# Mutating a minibinder against a Blautia fibronectin type III domain-containing protein

The target, a fibronectin type III domain-containing protein from Blautia: MRQTSANIYFAYDKEAKSLYGTRKNSILYMTQETYSADDLTAKPAKTSITGISNRTAGKLVITWKKAKSADGYEIYRRAGTTNPYVRAAVIKSGSTTKYTNAKLKKGHTYYYRIRSYRYDENGRKIYSGWSTVKKQKVK

The starting 80-residue minibinder: MEKLYGKFIFHYESKTPLTEEQKEKIAKLVAEQIKKNPAFKGADVSIDFSGNLKIEIPPEKNPDALKAAMELGEELLKIL

Folding the sequences together gives this model.
Amino acid sequence: MRQTSANIYFAYDKEAKSLYGTRKNSILYMTQETYSADDLTAKPAKTSITGISNRTAGKLVITWKKAKSADGYEIYRRAGTTNPYVRAAVIKSGSTTKYTNAKLKKGHTYYYRIRSYRYDENGRKIYSGWSTVKKQKVK
Amino acid sequence: MEKLYGKFIFHYESKTPLTEEQKEKIAKLVAEQIKKNPAFKGADVSIDFSGNLKIEIPPEKNPDALKAAMELGEELLKIL
Repeated sequence: MRQTSANIYFAYDKEAKSLYGTRKNSILYMTQETYSADDLTAKPAKTSITGISNRTAGKLVITWKKAKSADGYEIYRRAGTTNPYVRAAVIKSGSTTKYTNAKLKKGHTYYYRIRSYRYDENGRKIYSGWSTVKKQKVK
Repeated sequence: MEKLYGKFIFHYESKTPLTEEQKEKIAKLVAEQIKKNPAFKGADVSIDFSGNLKIEIPPEKNPDALKAAMELGEELLKIL
């Protein structure tokens, strides 16, 4: 474990996430999930993207299957093939299955993936695996 | 019981929002680290800028994964 000039270090234990930092009004820290073989927390069902449409310039409408046991979804996007996925939206209803991603650049190809989530009894998000990736070039 | 290692999650919390320049630098840094560091090869990295910053890096079963994550943390501090 390493502590930087901001007094940040990495915690390694499923029962402990340590937050350390003395640098003014900012803190960078890293945690790592750990679990035992008998951690049986139920995940919500994985979703799949059913379509991406581009009826309006600069906008893509993404639709997906409702996931069983989901409280919501997170939509991640990347532009091109070399950038990381960045969260584009949080959908705070498991029954919502449509999202409009706006202000996109004409001629660029965007890649999307979605995970569903549910809350456990402690209010923590438990995620499904990622949907398969779907892409769409913006017109 | 054998402990299983999940993803690394970087958290940055600040009262000052990230600038668009910082977000670009962070995304570029992450892309470069995934490309060049074998401990991250094939990693399915996710970034969330909506609050301040959260970066999820799935582990490889690679003994150097922690070292690589700490090196990324050091590089992030140069931007933040």

The site had two parts. The binder's first strand paired with the target strand running from Ser26 to Tyr35. Its second strand paired with target Tyr85 and Arg87, near target Tyr76, Pro84 and Arg113. Below, residues belong to the binder unless marked as the target's, and the baseline is the best design so far.

All structures, and all gains, losses and ties, were computed rather than measured.

## Tyrosine in place of His11, isoleucine in place of Ser46

This mutant was a large predicted setback. His11 had hydrogen-bonded to target Thr31 on the first strand, and Ser46 to target Arg113 on the second. The mutant could not be placed reliably, so neither mutation could be blamed individually.

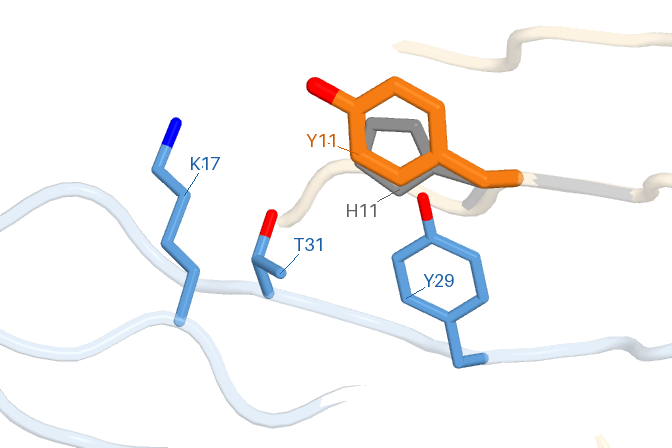
Tyrosine in place of His11, overlaid on the earlier pose near target Lys17, Tyr29 and Thr31, with the old side chain gray, the new one orange and target residues blue. Dashes in these pictures mark polar contacts in a single prediction; a bond that most other predictions lack is treated as absent in the text.

## Glutamine in place of His11, alanine in place of Asp48, tyrosine in place of Leu66

These mutations seemed to hurt predicted binding badly, and no trustworthy pose emerged. Alanine could not keep the salt bridge between Asp48 and target Arg87, which was one possible cause. However, the mutant also removed the His11 ring from target Tyr29 and enlarged a second-helix residue that had only grazed target Met30.

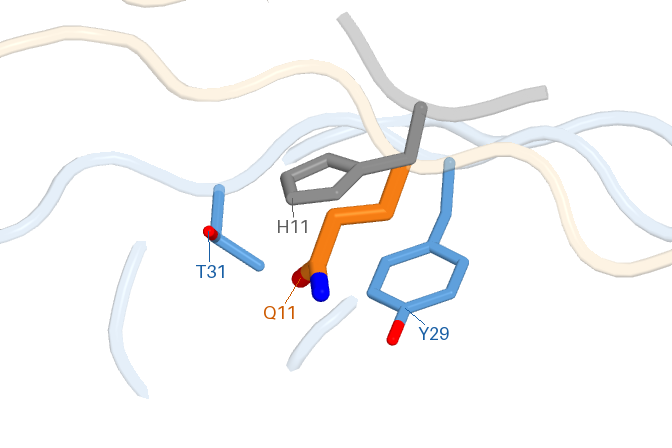
Glutamine in place of His11, with target Tyr29 and Thr31.

## Tyrosine in place of His11, proline in place of Val45, isoleucine in place of Met70

Swapped into the baseline, these mutations boosted predicted binding, and all three were carried forward. Tyr11 kept the backbone pairing and packing with target Tyr29 but lost the hydrogen bond to target Thr31. In the loop before the second strand, Pro45 gave up a backbone hydrogen bond to target Arg113.

Ile70 lay against target Ile8, whereas methionine had contacted target Phe10, which Glu74 and Leu77 now covered. Better nonpolar packing may have outweighed the lost hydrogen bonds, although no single mutation could be credited.

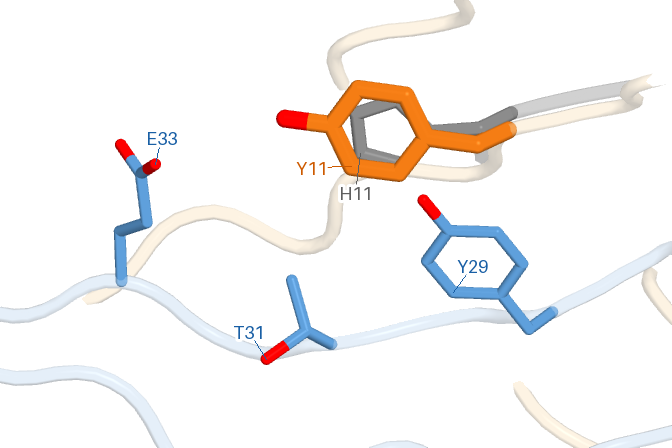
Tyrosine in place of His11, with target Tyr29, Thr31 and Glu33.

## Methionine in place of Ala31, tyrosine in place of Asp48

The binder's modelled grip was greatly loosened, leaving no dependable pose. The salt bridge to target Arg87 was again removed. Methionine also added bulk to the first helix, where alanine had just brushed target Thr82 and Pro84. Either could have contributed.

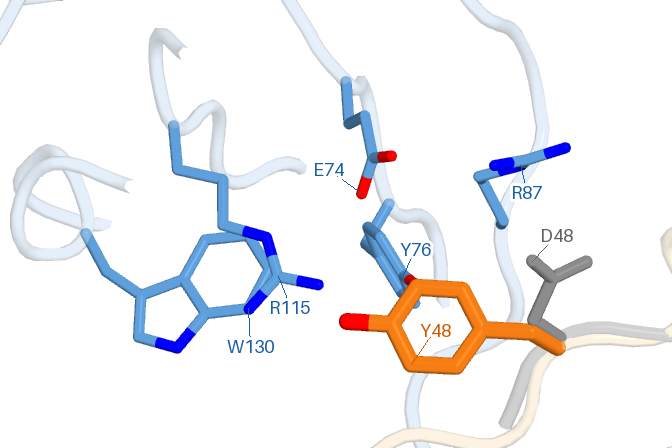
Tyrosine in place of Asp48, overlaid on the earlier pose with target Glu74, Tyr76, Arg87, Arg115 and Trp130.

## Isoleucine in place of Phe10

In silico, this mutation looked like a wash and was not kept. The first-strand phenylalanine had packed against target Phe10 and Met30, while isoleucine met target Leu28 and Met30. This greasy patch apparently accepted either an aromatic or a branched aliphatic side chain.

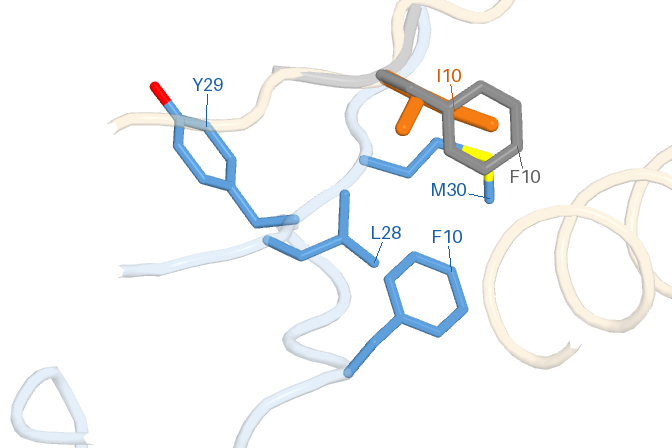
Isoleucine in place of binder Phe10, with target Phe10, Leu28, Tyr29 and Met30.

## Glutamate in place of Met1, proline in place of Tyr12

The prediction for this pair was a severe setback. Met1 had touched target Ser36, and Tyr12 had spanned target Ser26, Ile27 and Leu28. Neither replacement made a lasting contact, and neighboring Glu13 and Ser14 lost interactions too. Proline removed the aromatic ring and has a backbone poorly suited to a strand, so it was the likelier culprit.

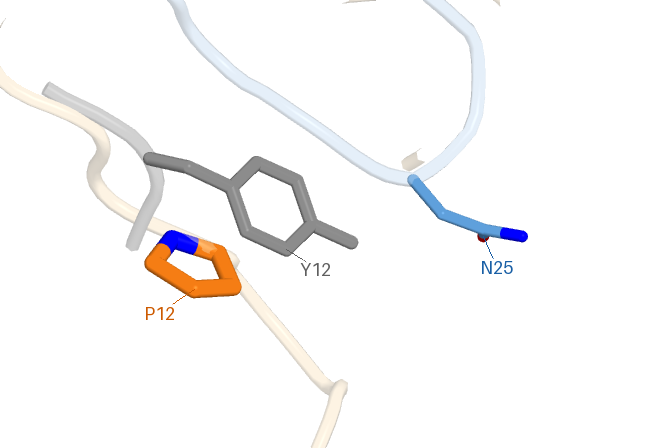
Proline in place of Tyr12, with the old binder overlaid on the new pose near target Asn25.

## Glycine in place of Tyr12

This mutation appeared to hurt predicted binding. Glycine scarcely reached target Ile27 and Leu28. As with proline, Glu13 lost its hydrogen bond to target Tyr29 and Ser14 its packing against target Ser26. Because this mutation came alone, it showed that position 12 mattered, probably because tyrosine both covered the target and steadied the end of the strand.

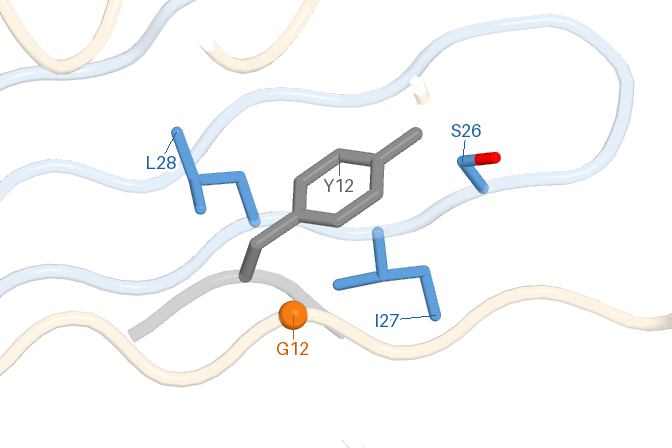
Glycine in place of Tyr12, with target Ser26, Ile27 and Leu28.

## Isoleucine in place of Ala27, isoleucine in place of Ser46

Added to the baseline, this pair strengthened predicted binding and was carried forward. On the first helix, Ile27 extended alanine's contact with target Pro84 to target Asn83 and Val86. Ile46 kept the packing against target Tyr76 and traded serine's hydrogen bond to target Arg113 for contact with target Trp130.

The larger nonpolar side chains plausibly buried more surface, offsetting a lost salt bridge between Glu56 and target Arg115. Tyr11 and Ile46 had fared badly together in the starting design, so their effect evidently depended on the surrounding sequence.

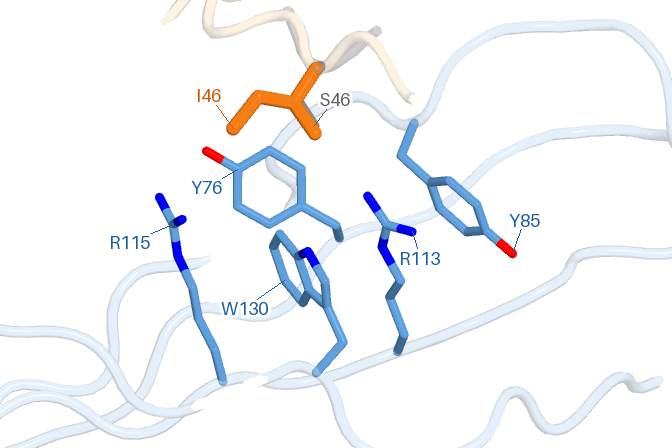
Isoleucine in place of Ser46, with target Tyr76, Tyr85, Arg113, Arg115 and Trp130.

## Threonine in place of Ile9, histidine in place of Tyr11, glutamine in place of Ile27

The predicted hold on the target was loosened. Thr9 kept the first strand's backbone pairing with target Thr31 but no longer packed against target Glu33, and Gln27 lost contact with target Asn83. His11 recovered its hydrogen bond to target Thr31, which apparently did not make up for the reduced packing.

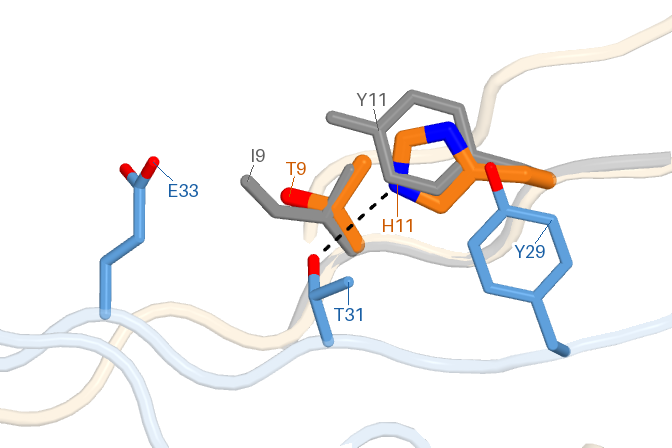
Histidine in place of Tyr11 and threonine in place of Ile9, with target Tyr29, Thr31 and Glu33.

## Aspartate in place of Leu4, glutamate in place of Asp44

Checked computationally, this mutant looked like a downgrade. Glu44 preserved the salt bridge to target Arg113. In the N-terminal loop, Leu4 had rested against target Ser36, whereas aspartate only skimmed target Thr34 and Tyr35, and Tyr5 lost its backbone pairing with target Tyr35. The contacts pointed toward position 4 without isolating it.

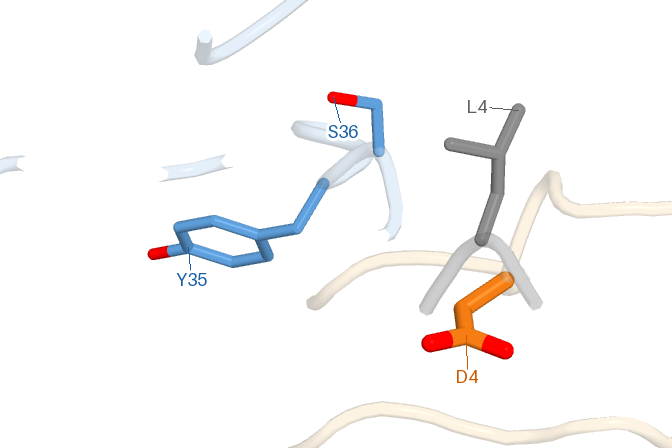
Aspartate in place of Leu4, with target Tyr35 and Ser36.

## Threonine in place of Ile9, threonine in place of Ile46, methionine in place of Ile70

Together these amounted to a predicted setback. Thr9 again lost the packing against target Glu33, and Met70 made only glancing contacts where isoleucine had sat against target Ile8. Thr46 still reached target Tyr76 and Trp130, but offered those rings less nonpolar surface. Thinner packing probably outweighed the return of the salt bridge between Glu56 and target Arg115.

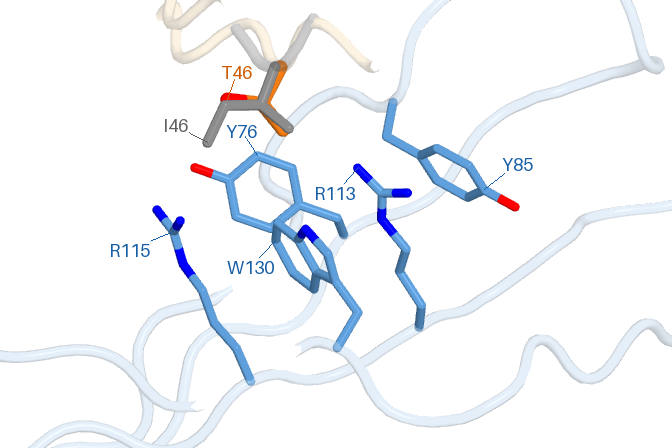
Threonine in place of Ile46, with target Tyr76, Tyr85, Arg113, Arg115 and Trp130.

## Threonine in place of Ile9, leucine in place of Ser14, alanine in place of Pro45

This combination seemed to harm predicted binding greatly. Leu14 touched target Ser26 as serine had. Thr9 lost contact with target Glu33, Ala45 had little of proline's packing against target Pro84, and Leu80 left target Leu28. These modest changes did not fully explain so large a drop.

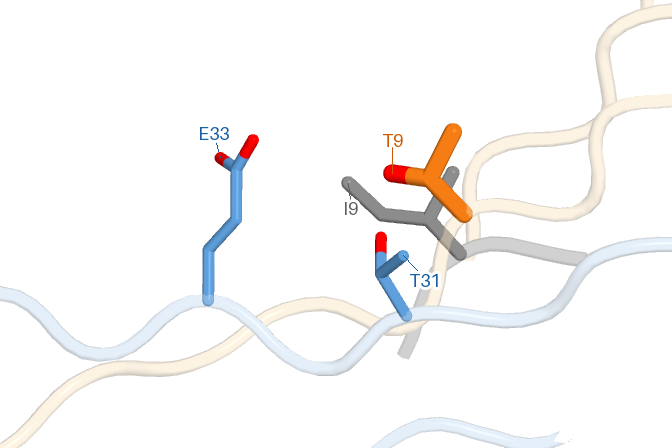
Threonine in place of Ile9, with target Thr31 and Glu33.

## Glutamate in place of Asp48, arginine in place of Leu80

Introduced into the baseline, these mutations sharply impaired predicted binding. Glu48 kept the salt bridge to target Arg87 and gained a hydrogen bond to target Tyr76, but its longer side chain approached the negative charge of target Glu74. At the C-terminus, Arg80 abandoned target Leu28 and lay beside positively charged target Arg23. Repulsion at either position could have contributed, as could contacts lost along the first strand.

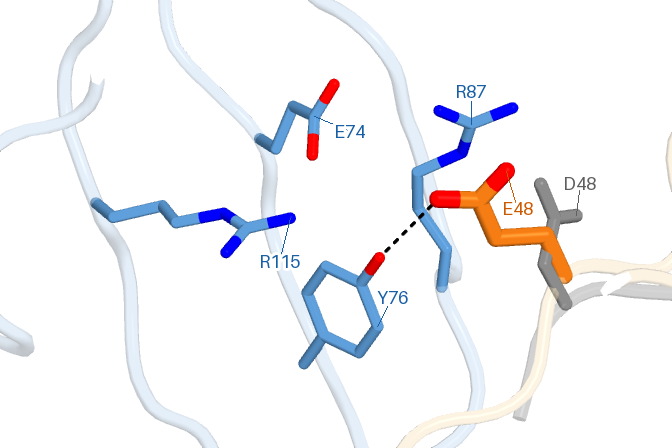
Glutamate in place of Asp48, with target Glu74, Tyr76, Arg87 and Arg115.

## Glutamate in place of Pro58

The modelled grip was tightened, and this mutant became the baseline. The loop proline had made no persistent contact, whereas glutamate hydrogen-bonded to target Tyr35. That new bond was a plausible source of the gain, even though Tyr5 lost its backbone pairing with the same target residue.

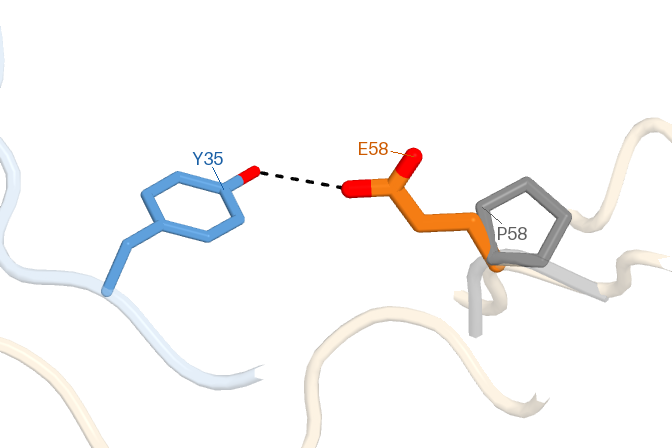
Glutamate in place of Pro58, with target Tyr35.

## Histidine in place of Tyr11, isoleucine in place of Glu13

In the calculations this pair looked like a tie, and the baseline stayed. His11 regained the hydrogen bond to target Thr31. Ile13 kept the backbone pairing with target Ile27 but lost glutamate's hydrogen bond and packing with target Tyr29. The effects may have cancelled, or both may have been small.

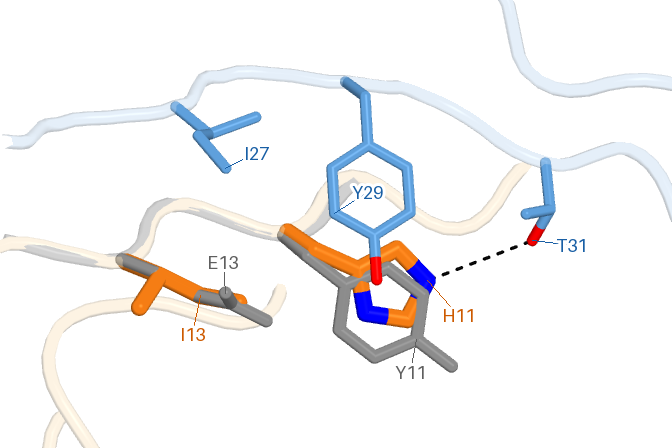
Histidine in place of Tyr11 and isoleucine in place of Glu13, with target Ile27, Tyr29 and Thr31.

## Leucine in place of Ile9, tyrosine in place of Ile46, aspartate in place of Leu80

The computed result was a major setback, with no reliable pose to inspect. Leucine favors strands less than isoleucine does, tyrosine might have crowded target Tyr76 and Trp130, and aspartate put a charge where leucine had met target Leu28. These possibilities could not be separated.

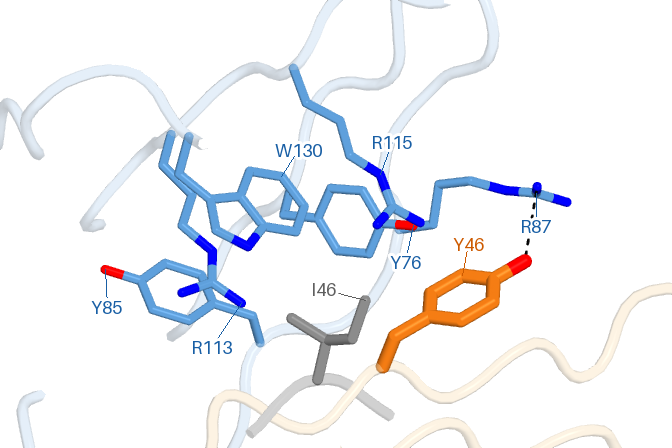
Tyrosine in place of Ile46, with target Tyr76, Tyr85, Arg87, Arg113, Arg115 and Trp130.

## The best design and what the target wants

The best design carried Tyr11, Ile27, Pro45, Ile46, Glu58 and Ile70. It was predicted to bind far better than the start, with a confidently modelled interface.

Its sequence: MEKLYGKFIFYYESKTPLTEEQKEKIIKLVAEQIKKNPAFKGADPIIDFSGNLKIEIEPEKNPDALKAAIELGEELLKIL

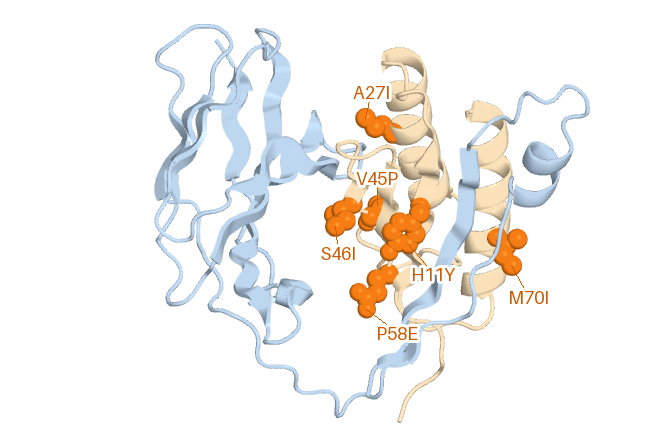
The final complex, with the target pale blue, the binder pale orange and side chains that differ from the start as orange spheres.

The predictions favored a first strand paired with target Ile27 through Glu33, with tyrosine at 12 and a hydrophobic residue at 10, where phenylalanine and isoleucine served equally. Position 11 accommodated tyrosine or histidine against target Tyr29. Every mutant that replaced Ile9 fared worse, although it was never changed alone.

Around the second strand, the favored designs placed Ile27 and Pro45 against target Pro84, and Ile46 against target Tyr76 and Trp130. On the other side of the site, Ile70 covered target Ile8 and Leu80 covered target Leu28. Acidic residues supplied polar anchors: Asp44 to target Arg113, Asp48 to target Arg87 and Glu58 to target Tyr35.

The predictions argued most directly against stripping the side chain from position 12. More tentatively, because these mutations came in combinations, they disfavored proline at 12, replacing Asp48 even with glutamate, putting a charge at 4 or 80, and exchanging the interface isoleucines for polar residues.